Biochemist: The target is the NADH:ubiquinone oxidoreductase intermediate-associated protein 30 domain-containing protein from Bacteroidota.

Its sequence, possibly a single domain, is: MEKIYTFSTQTNINEWRIVNDGVMGGVSKSSLVLTDAGQGQFSGQVSLANNGGFASIQLNTMIALAAENKYIILRVKGDGKHYEFRLKGDISQSESYVHKFATSGEWETIKLAISEFYPQFRGRQLNSPHFNFKSIKQLSFLIANKQEEDFELLIDWIGLE

The starting minibinder is: NPMTEEERIEELRREFDRLYAMYTPEERVLADAALLDAQIRIDKGLVDEVTVLEYLLAFLKAN

The predicted pose of the binder on its target:
Amino acid sequence: MEKIYTFSTQTNINEWRIVNDGVMGGVSKSSLVLTDAGQGQFSGQVSLANNGGFASIQLNTMIALAAENKYIILRVKGDGKHYEFRLKGDISQSESYVHKFATSGEWETIKLAISEFYPQFRGRQLNSPHFNFKSIKQLSFLIANKQEEDFELLIDWIGLE
Amino acid sequence: NPMTEEERIEELRREFDRLYAMYTPEERVLADAALLDAQIRIDKGLVDEVTVLEYLLAFLKAN
């Protein structure tokens, strides 16, 4: 297992971009800040107003995938809500490759099979190949459960196995 | 003959491409943020794609 991103007290959190529904009139709010322990705290409020309903953080990166890499590993503490981890292998593509995950409210290690990342388009899972790019060029965390909610996801590190 | 949803989407995407090609780097920062917002709304099915693209174009023309 190799850590491909670790939050620490020295992390430049401005490498992450907050992308919420507010540019086009949504009113969801979120932030990413470092805790005193050096974890990424992704938190906020999701609103459905004005056809919105999401909050997200994104990181542009370059992570080479070897043929033996099969899993994304997340070390997180959530709030019992569902989140998505998303990948792009080419920034210019229109669809994201998505894996959903539930959270327990406790610190946990979540294992996401790369072969299970499915393309999503127009709110539907496409019947097409799973994620098969040779690199990860973008990764993101997203919450969109089609409900009004407060949320908090603590992120310690992201791994590749 | 009535335009299909797919034909309307393609028309709206071509119009976005035309506007985007004429933007300065500064204008593209805002356009890129709006496009990302729009893409997520489409991906999650929060609203139909035609409606999102029409809002996106109206937003860009107003700014």

Structural biologist: Every structure and every effect on binding here is computed rather than measured.

Biochemist: Would p.Ile9Asp + p.Arg41Lys strengthen the binder's grip on the target?

Structural biologist: No, predicted binding stays roughly where it was. Binder Arg41, in helix 2, only grazes the target, whereas Lys41 hydrogen-bonds to the backbone of target Asp21 and Asn51 and rests against Phe54. Position 9 makes no lasting contact either way. The new contacts bring no clear benefit, so the starting design remains the template for the next mutant.

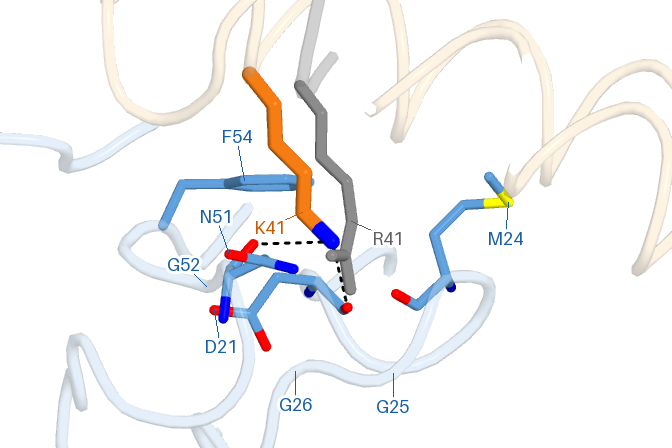
The p.Arg41Lys replacement near target Asp21, Asn51 and Phe54, with the old side chain gray, the new one orange and target residues blue. The close-ups each come from a single predicted structure, whose polar contacts are dashed; the discussion ignores those that don't recur across predictions.

Biochemist: How's binding affected by p.Asp37His?

Structural biologist: Very negatively, in the prediction. Binder Asp37 sits in helix 2 against target Met24 and Phe54, and with histidine the binder cannot be placed reliably. My inference is that this spot suits a small carboxylate better than a bulkier ring. Asp37 stays.

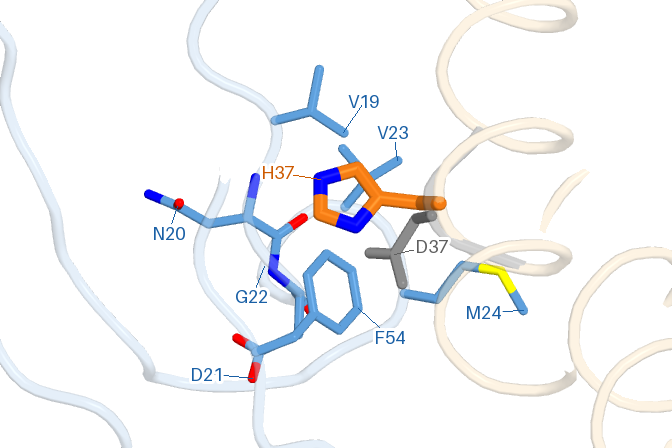
The p.Asp37His mutant laid onto the template's pose, near target Val23, Met24 and Phe54.

Biochemist: Rate p.Leu46Lys + p.Val47Leu as positive, negative or null for affinity.

Structural biologist: Null is the prediction. Both positions lie in a binder loop. Residue 46 brushes target Asn51 as either leucine or lysine, and residue 47 has no steady partner in either form. Binder Leu53 gains contact with target Phe121, to little effect, and the template is unchanged.

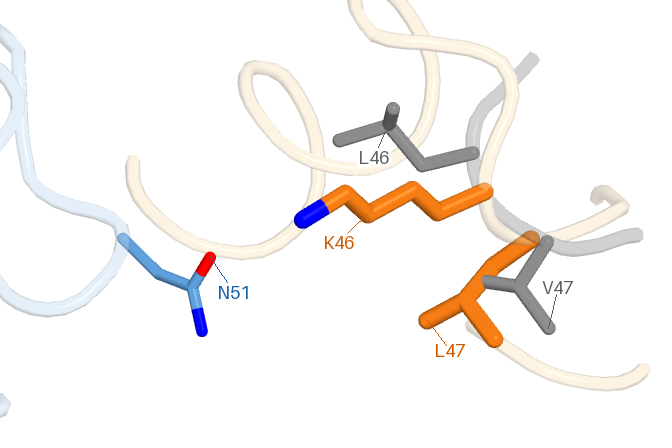
The p.Leu46Lys + p.Val47Leu replacements near target Asn51, with the old binder laid onto the new pose.

Biochemist: Would p.Lys44Gly + p.Leu46Phe tighten the grip?

Structural biologist: No, modelled binding is about the same. Binder position 44, at the end of helix 2, only skims target Lys146 before and after, while Phe46 loses leucine's faint touch on target Asn51. Binder Leu53 again meets target Phe121. Neither replaced side chain seems to contribute much in this pose, and neither replacement is kept.

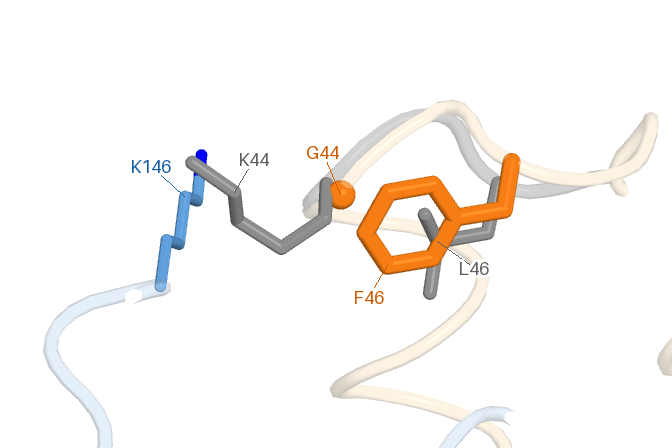
The p.Lys44Gly + p.Leu46Phe replacements near target Lys146, with the old binder laid onto the new pose.

Biochemist: How does p.Ile9Arg + p.Arg41Ala affect binding?

Structural biologist: It is predicted to be far weaker, so the template stays. Binder Ile9 has no steady contact and Arg41 only brushes target Met24, Asn50 and Asn51, yet the mutant has no dependable pose. Those light contacts don't explain the loss. Since lysine is tolerated at 41, a long, positive side chain may matter there, but Arg9 could also be responsible.

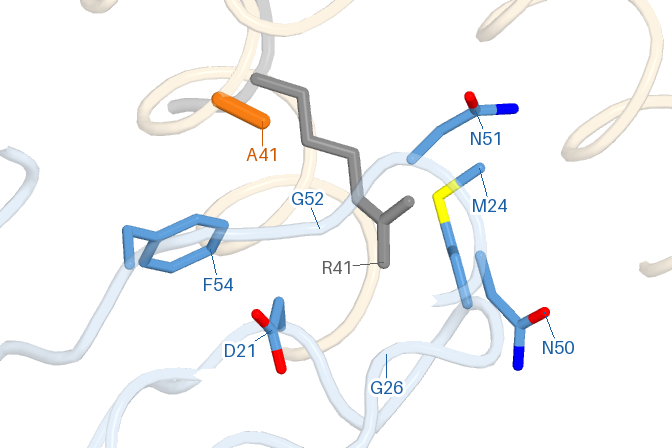
The p.Arg41Ala replacement laid onto the template's pose, near target Met24, Asn50 and Asn51.

Biochemist: Is p.Leu36Trp positive, negative or null for affinity?

Structural biologist: Strongly positive, as modelled. Binder Leu36, in helix 2, has no steady partner. Trp36 lies against target Val19, Phe54, Arg86, Lys88, Ser96 and Ser140, and hydrogen-bonds to Ser56. The broad indole probably reaches across the target's strands where leucine falls short, offering both a nonpolar face and an NH donor.

The pose also shifts. Binder Arg41 now bonds to the backbone of target Met24, binder Asp43 meets target Gln120, and binder Ala33 leaves target Val23. This mutant becomes the template.

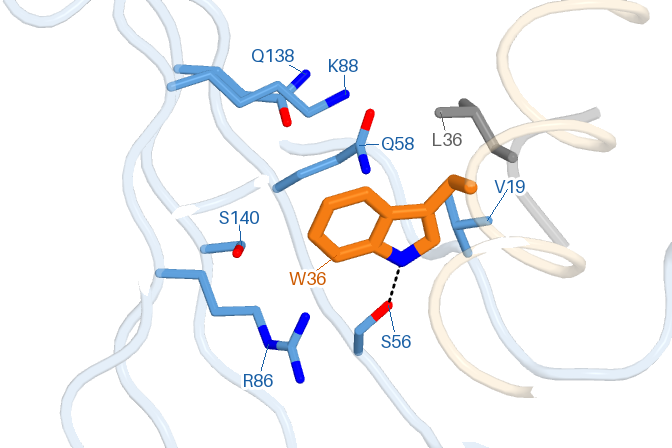
The p.Leu36Trp replacement among target Val19, Ser56, Arg86 and Ser140.

Biochemist: Would p.Ile40Leu + p.Arg41Val strengthen the hold?

Structural biologist: No, it greatly weakens the predicted grip. In the template, binder Ile40 nestles against target Phe54, Arg86 and Leu142, while binder Arg41 hydrogen-bonds to the backbone of target Asp21, Met24, Asn50 and Asn51. The mutant has no trustworthy pose and is dropped. Valine's side chain cannot make those bonds, and leucine's different branching may fit poorly, but the effects can't be separated.

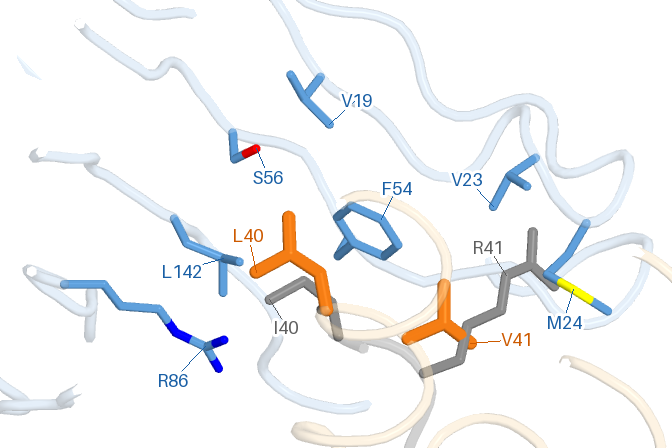
The p.Ile40Leu + p.Arg41Val replacements near target Met24, Phe54, Arg86 and Leu142.

Biochemist: How's binding affected by p.Trp36Glu?

Structural biologist: Negatively, by the prediction. Binder Glu36 forms a salt bridge with target Arg17 and a hydrogen bond with Gln58, but gives up the indole's broad packing. Other contacts rearrange: binder Ala33 regains target Val23, and binder Lys44 loses its backbone hydrogen bond to target Lys146. Polar pairing apparently cannot repay the lost packing, so Trp36 stays.

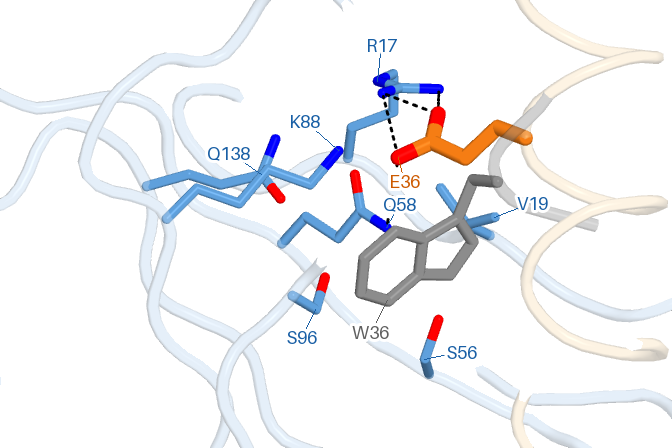
The p.Trp36Glu replacement near target Arg17, Val19, Ser56 and Gln58.

Biochemist: How would you rate p.Ala38Phe for affinity?

Structural biologist: Negative, as computed. Binder residue 38, in helix 2, leans on target Met24 as either alanine or phenylalanine, so the contacts don't explain the drop. The ring finds no new partner and may simply crowd the site. The template keeps alanine.

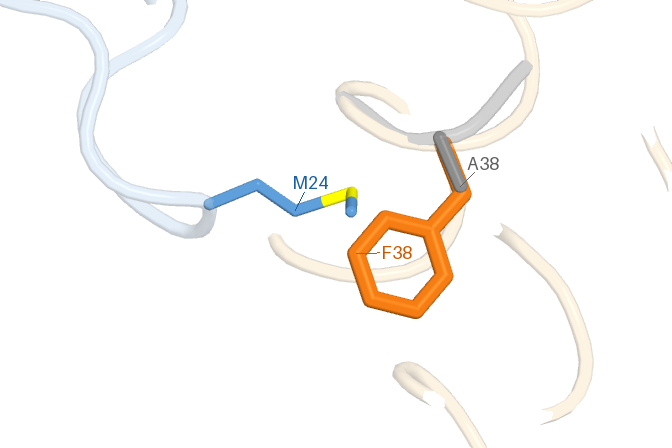
The p.Ala38Phe replacement beside target Met24.

Biochemist: Would p.Gln39Tyr + p.Asp43Pro improve the grip?

Structural biologist: No, binding is expected to be far weaker. Binder Gln39 contacts target Ser94 and Phe121, while binder Asp43 forms a salt bridge with target Arg86 and touches Gln120. No reliable pose emerges for the mutant. Proline removes that charge and may distort helix 2, though the bulkier tyrosine could contribute too. Neither is carried forward.

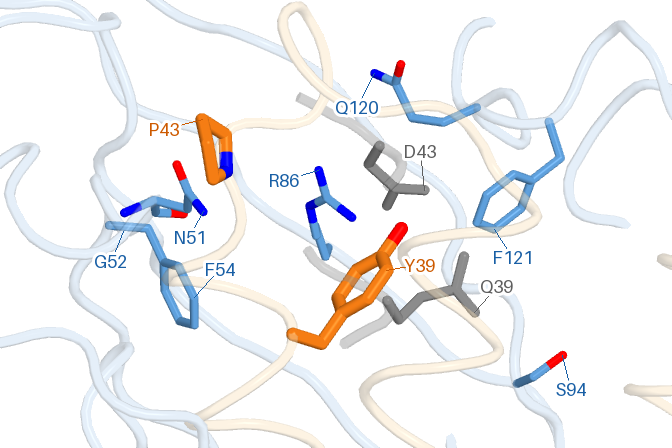
The p.Gln39Tyr + p.Asp43Pro mutant laid onto the template's pose, near target Arg86, Ser94, Gln120 and Phe121.

Biochemist: How does binding respond to p.Arg13Tyr + p.Glu49Lys?

Structural biologist: Positively, in the model. Binder Arg13, in helix 1, sits against target Arg124, pairing like charges, whereas Tyr13 rests on target Arg122. In helix 3, binder Glu49 grazes target Arg124, and Lys49 merely brushes target Gly123.

Helix 1 engages more widely: binder Phe16 and Tyr20 meet target Gln93, and binder Asp17 bridges to target Arg122, although binder Leu35 leaves target Ser94. Relief of repulsion is a plausible reason, but this mutant alone can't assign the credit. Both replacements enter the template.

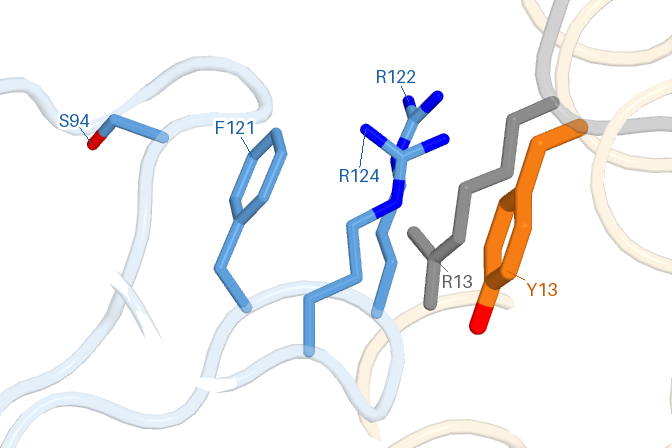
The p.Arg13Tyr replacement near target Phe121, Arg122 and Arg124.

Biochemist: Rate p.Phe16Tyr + p.Ala34Thr as positive, negative or null.

Structural biologist: Negative for predicted affinity. Binder Tyr16 loses the contact phenylalanine has with target Gln93. In helix 2, Thr34 presses on target Val23 and Met24, which alanine only skims, but binder Leu56 loses its hold on that methionine. Either the hydroxyl at 16 or the added bulk at 34 might unsettle the fit. The template stands.

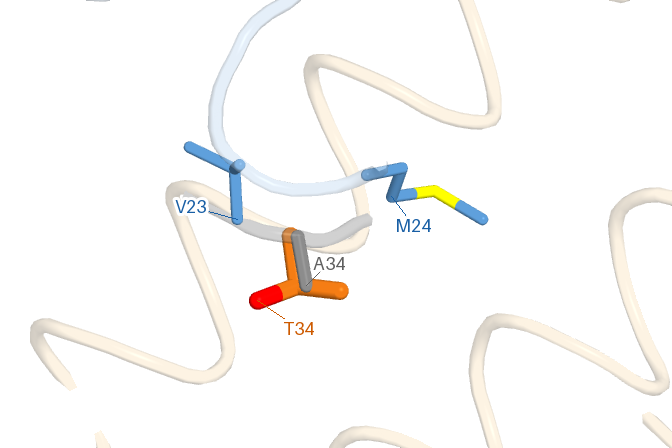
The p.Ala34Thr replacement beside target Val23 and Met24.

Biochemist: Would p.Trp36Ala strengthen binding?

Structural biologist: No, it sharply weakens the modelled grip. Binder Trp36 covers target Val19, Phe54, Gln58, Arg86 and Ser140 and bonds to Ser56, while alanine holds none of them. Helix 1 changes partners too, with binder Asp17 switching from target Arg122 to Arg124. This supports the indole as an anchor, and it stays.

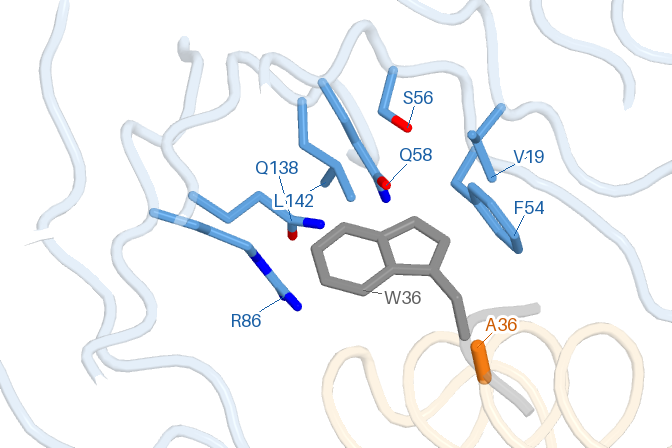
The p.Trp36Ala replacement among target Val19, Phe54, Ser56, Gln58 and Arg86.

Biochemist: How's binding affected by p.Lys49Glu?

Structural biologist: Positively, according to the prediction. Binder Lys49 hardly reaches target Gly123, whereas the restored glutamate forms a salt bridge with target Arg124, as does binder Glu6. Binder Asp43 gains a hydrogen bond to target Gln120, though it also nears the like-charged target Glu84. An acid probably suits this arginine-rich loop better.

This becomes the template. It differs from the earlier p.Leu36Trp template only by Tyr13, so the paired mutant's gain appears to come from the tyrosine.

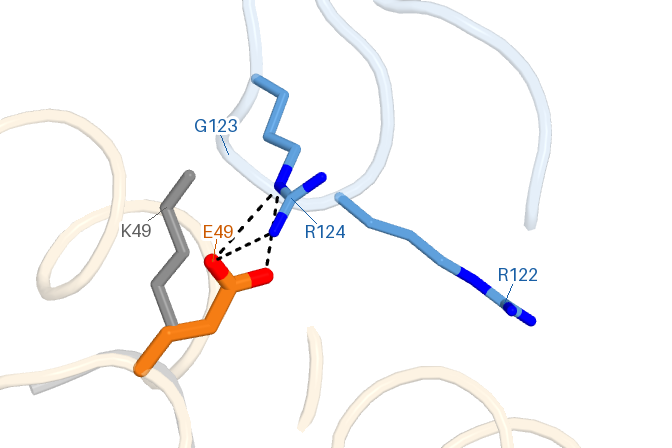
The p.Lys49Glu replacement near target Arg122, Gly123 and Arg124.

Biochemist: On this template, is p.Trp36Glu positive, negative or null?

Structural biologist: Strongly negative for computed affinity. Binder Glu36 again trades the indole's contacts for target Arg17 and Gln58. This time binder Glu6 also loses its bridge to target Arg124, and binder Asp43 leaves target Gly123, which may help explain the larger penalty. Trp36 is retained.

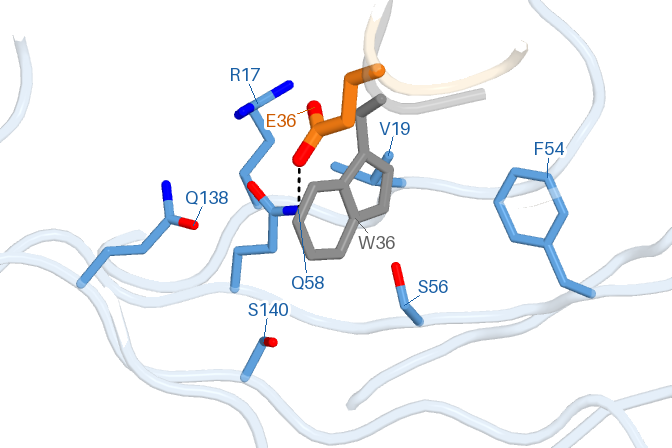
The p.Trp36Glu replacement near target Arg17, Phe54, Ser56 and Gln58.

Biochemist: Would p.Lys44Phe give a firmer grip?

Structural biologist: No, the predicted grip is much weaker. Binder Lys44 forms a salt bridge with target Glu84, despite lying near target Arg86 and Lys100. Phe44 lies against target Gly53, Ala144 and Lys146 and keeps the backbone hydrogen bond to Lys146, but the bridge disappears and binder Leu46 loses target Gly53.

Lost charge or added bulk could be responsible. Glycine's earlier tolerance fits either reading, since it adds no bulk and that pose has no such bridge to lose. Lys44 stays.

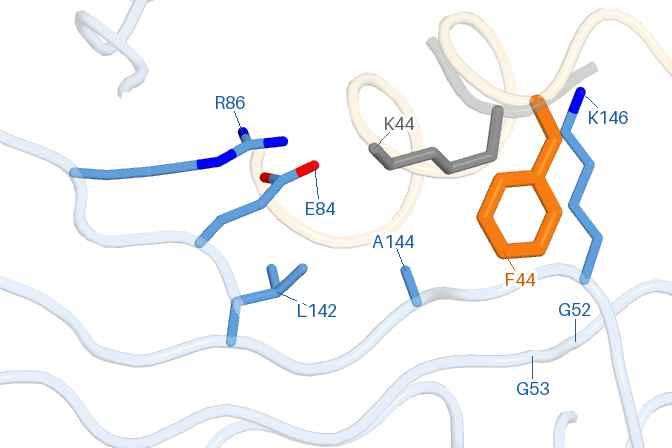
The p.Lys44Phe replacement among target Gly53, Glu84, Ala144 and Lys146.

Biochemist: How's binding affected by p.Ala62Ser?

Structural biologist: It isn't, really, in the prediction. Binder position 62, near the end of helix 3, has no lasting target contact as either residue, so the hydroxyl seems to have little to act on. The template is unchanged.

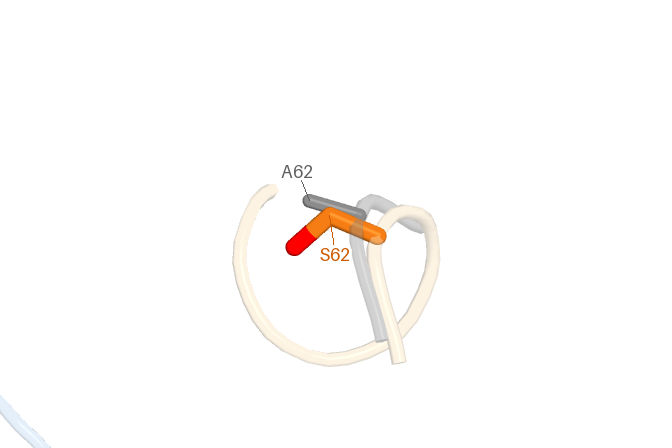
The p.Ala62Ser replacement, with no target residue close enough to be drawn.

Biochemist: Which design ranks best overall?

Structural biologist: The one carrying p.Arg13Tyr + p.Leu36Trp relative to the start. Its predicted binding is far better than the starting design's, and its interface is modelled with confidence.

Its sequence is: NPMTEEERIEELYREFDRLYAMYTPEERVLADAALWDAQIRIDKGLVDEVTVLEYLLAFLKAN

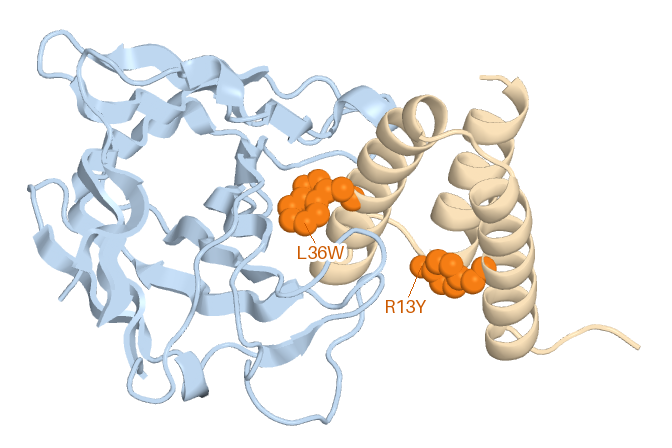
The whole final complex, with the target pale blue, the binder pale orange and the p.Arg13Tyr + p.Leu36Trp side chains as orange spheres.

Biochemist: So what does this target want from a binder?

Structural biologist: The predictions favor an interface carried by helix 2, with tryptophan at 36 covering target Val19 and Phe54 and bonding to Ser56. They also favor aspartate at 37, which in the best design bonds to the backbone of target Val23 and Met24, and lysine at 44, facing target Glu84.

With less certainty, because the evidence comes from paired replacements, they favor Ile40 against target Phe54 and Leu142, a long hydrogen-bond donor at 41, and Asp43 opposite target Arg86.

Around that core, the target's Arg122 and Arg124 are best met by binder Tyr13 and Glu49, supported by Glu6 and Asp17. Binder Tyr55, Leu56 and Phe59 give hydrophobic cover to target Val23 and Met24, though no mutant tests them.

The predictions argue against a small or acidic residue at 36, histidine at 37, phenylalanine at 38 or 44, and positive charge at 13 or 49. Short side chains at 41 and proline at 43 are suspect too. Extra polar contacts are no sure gain, especially when they cost the tryptophan's packing.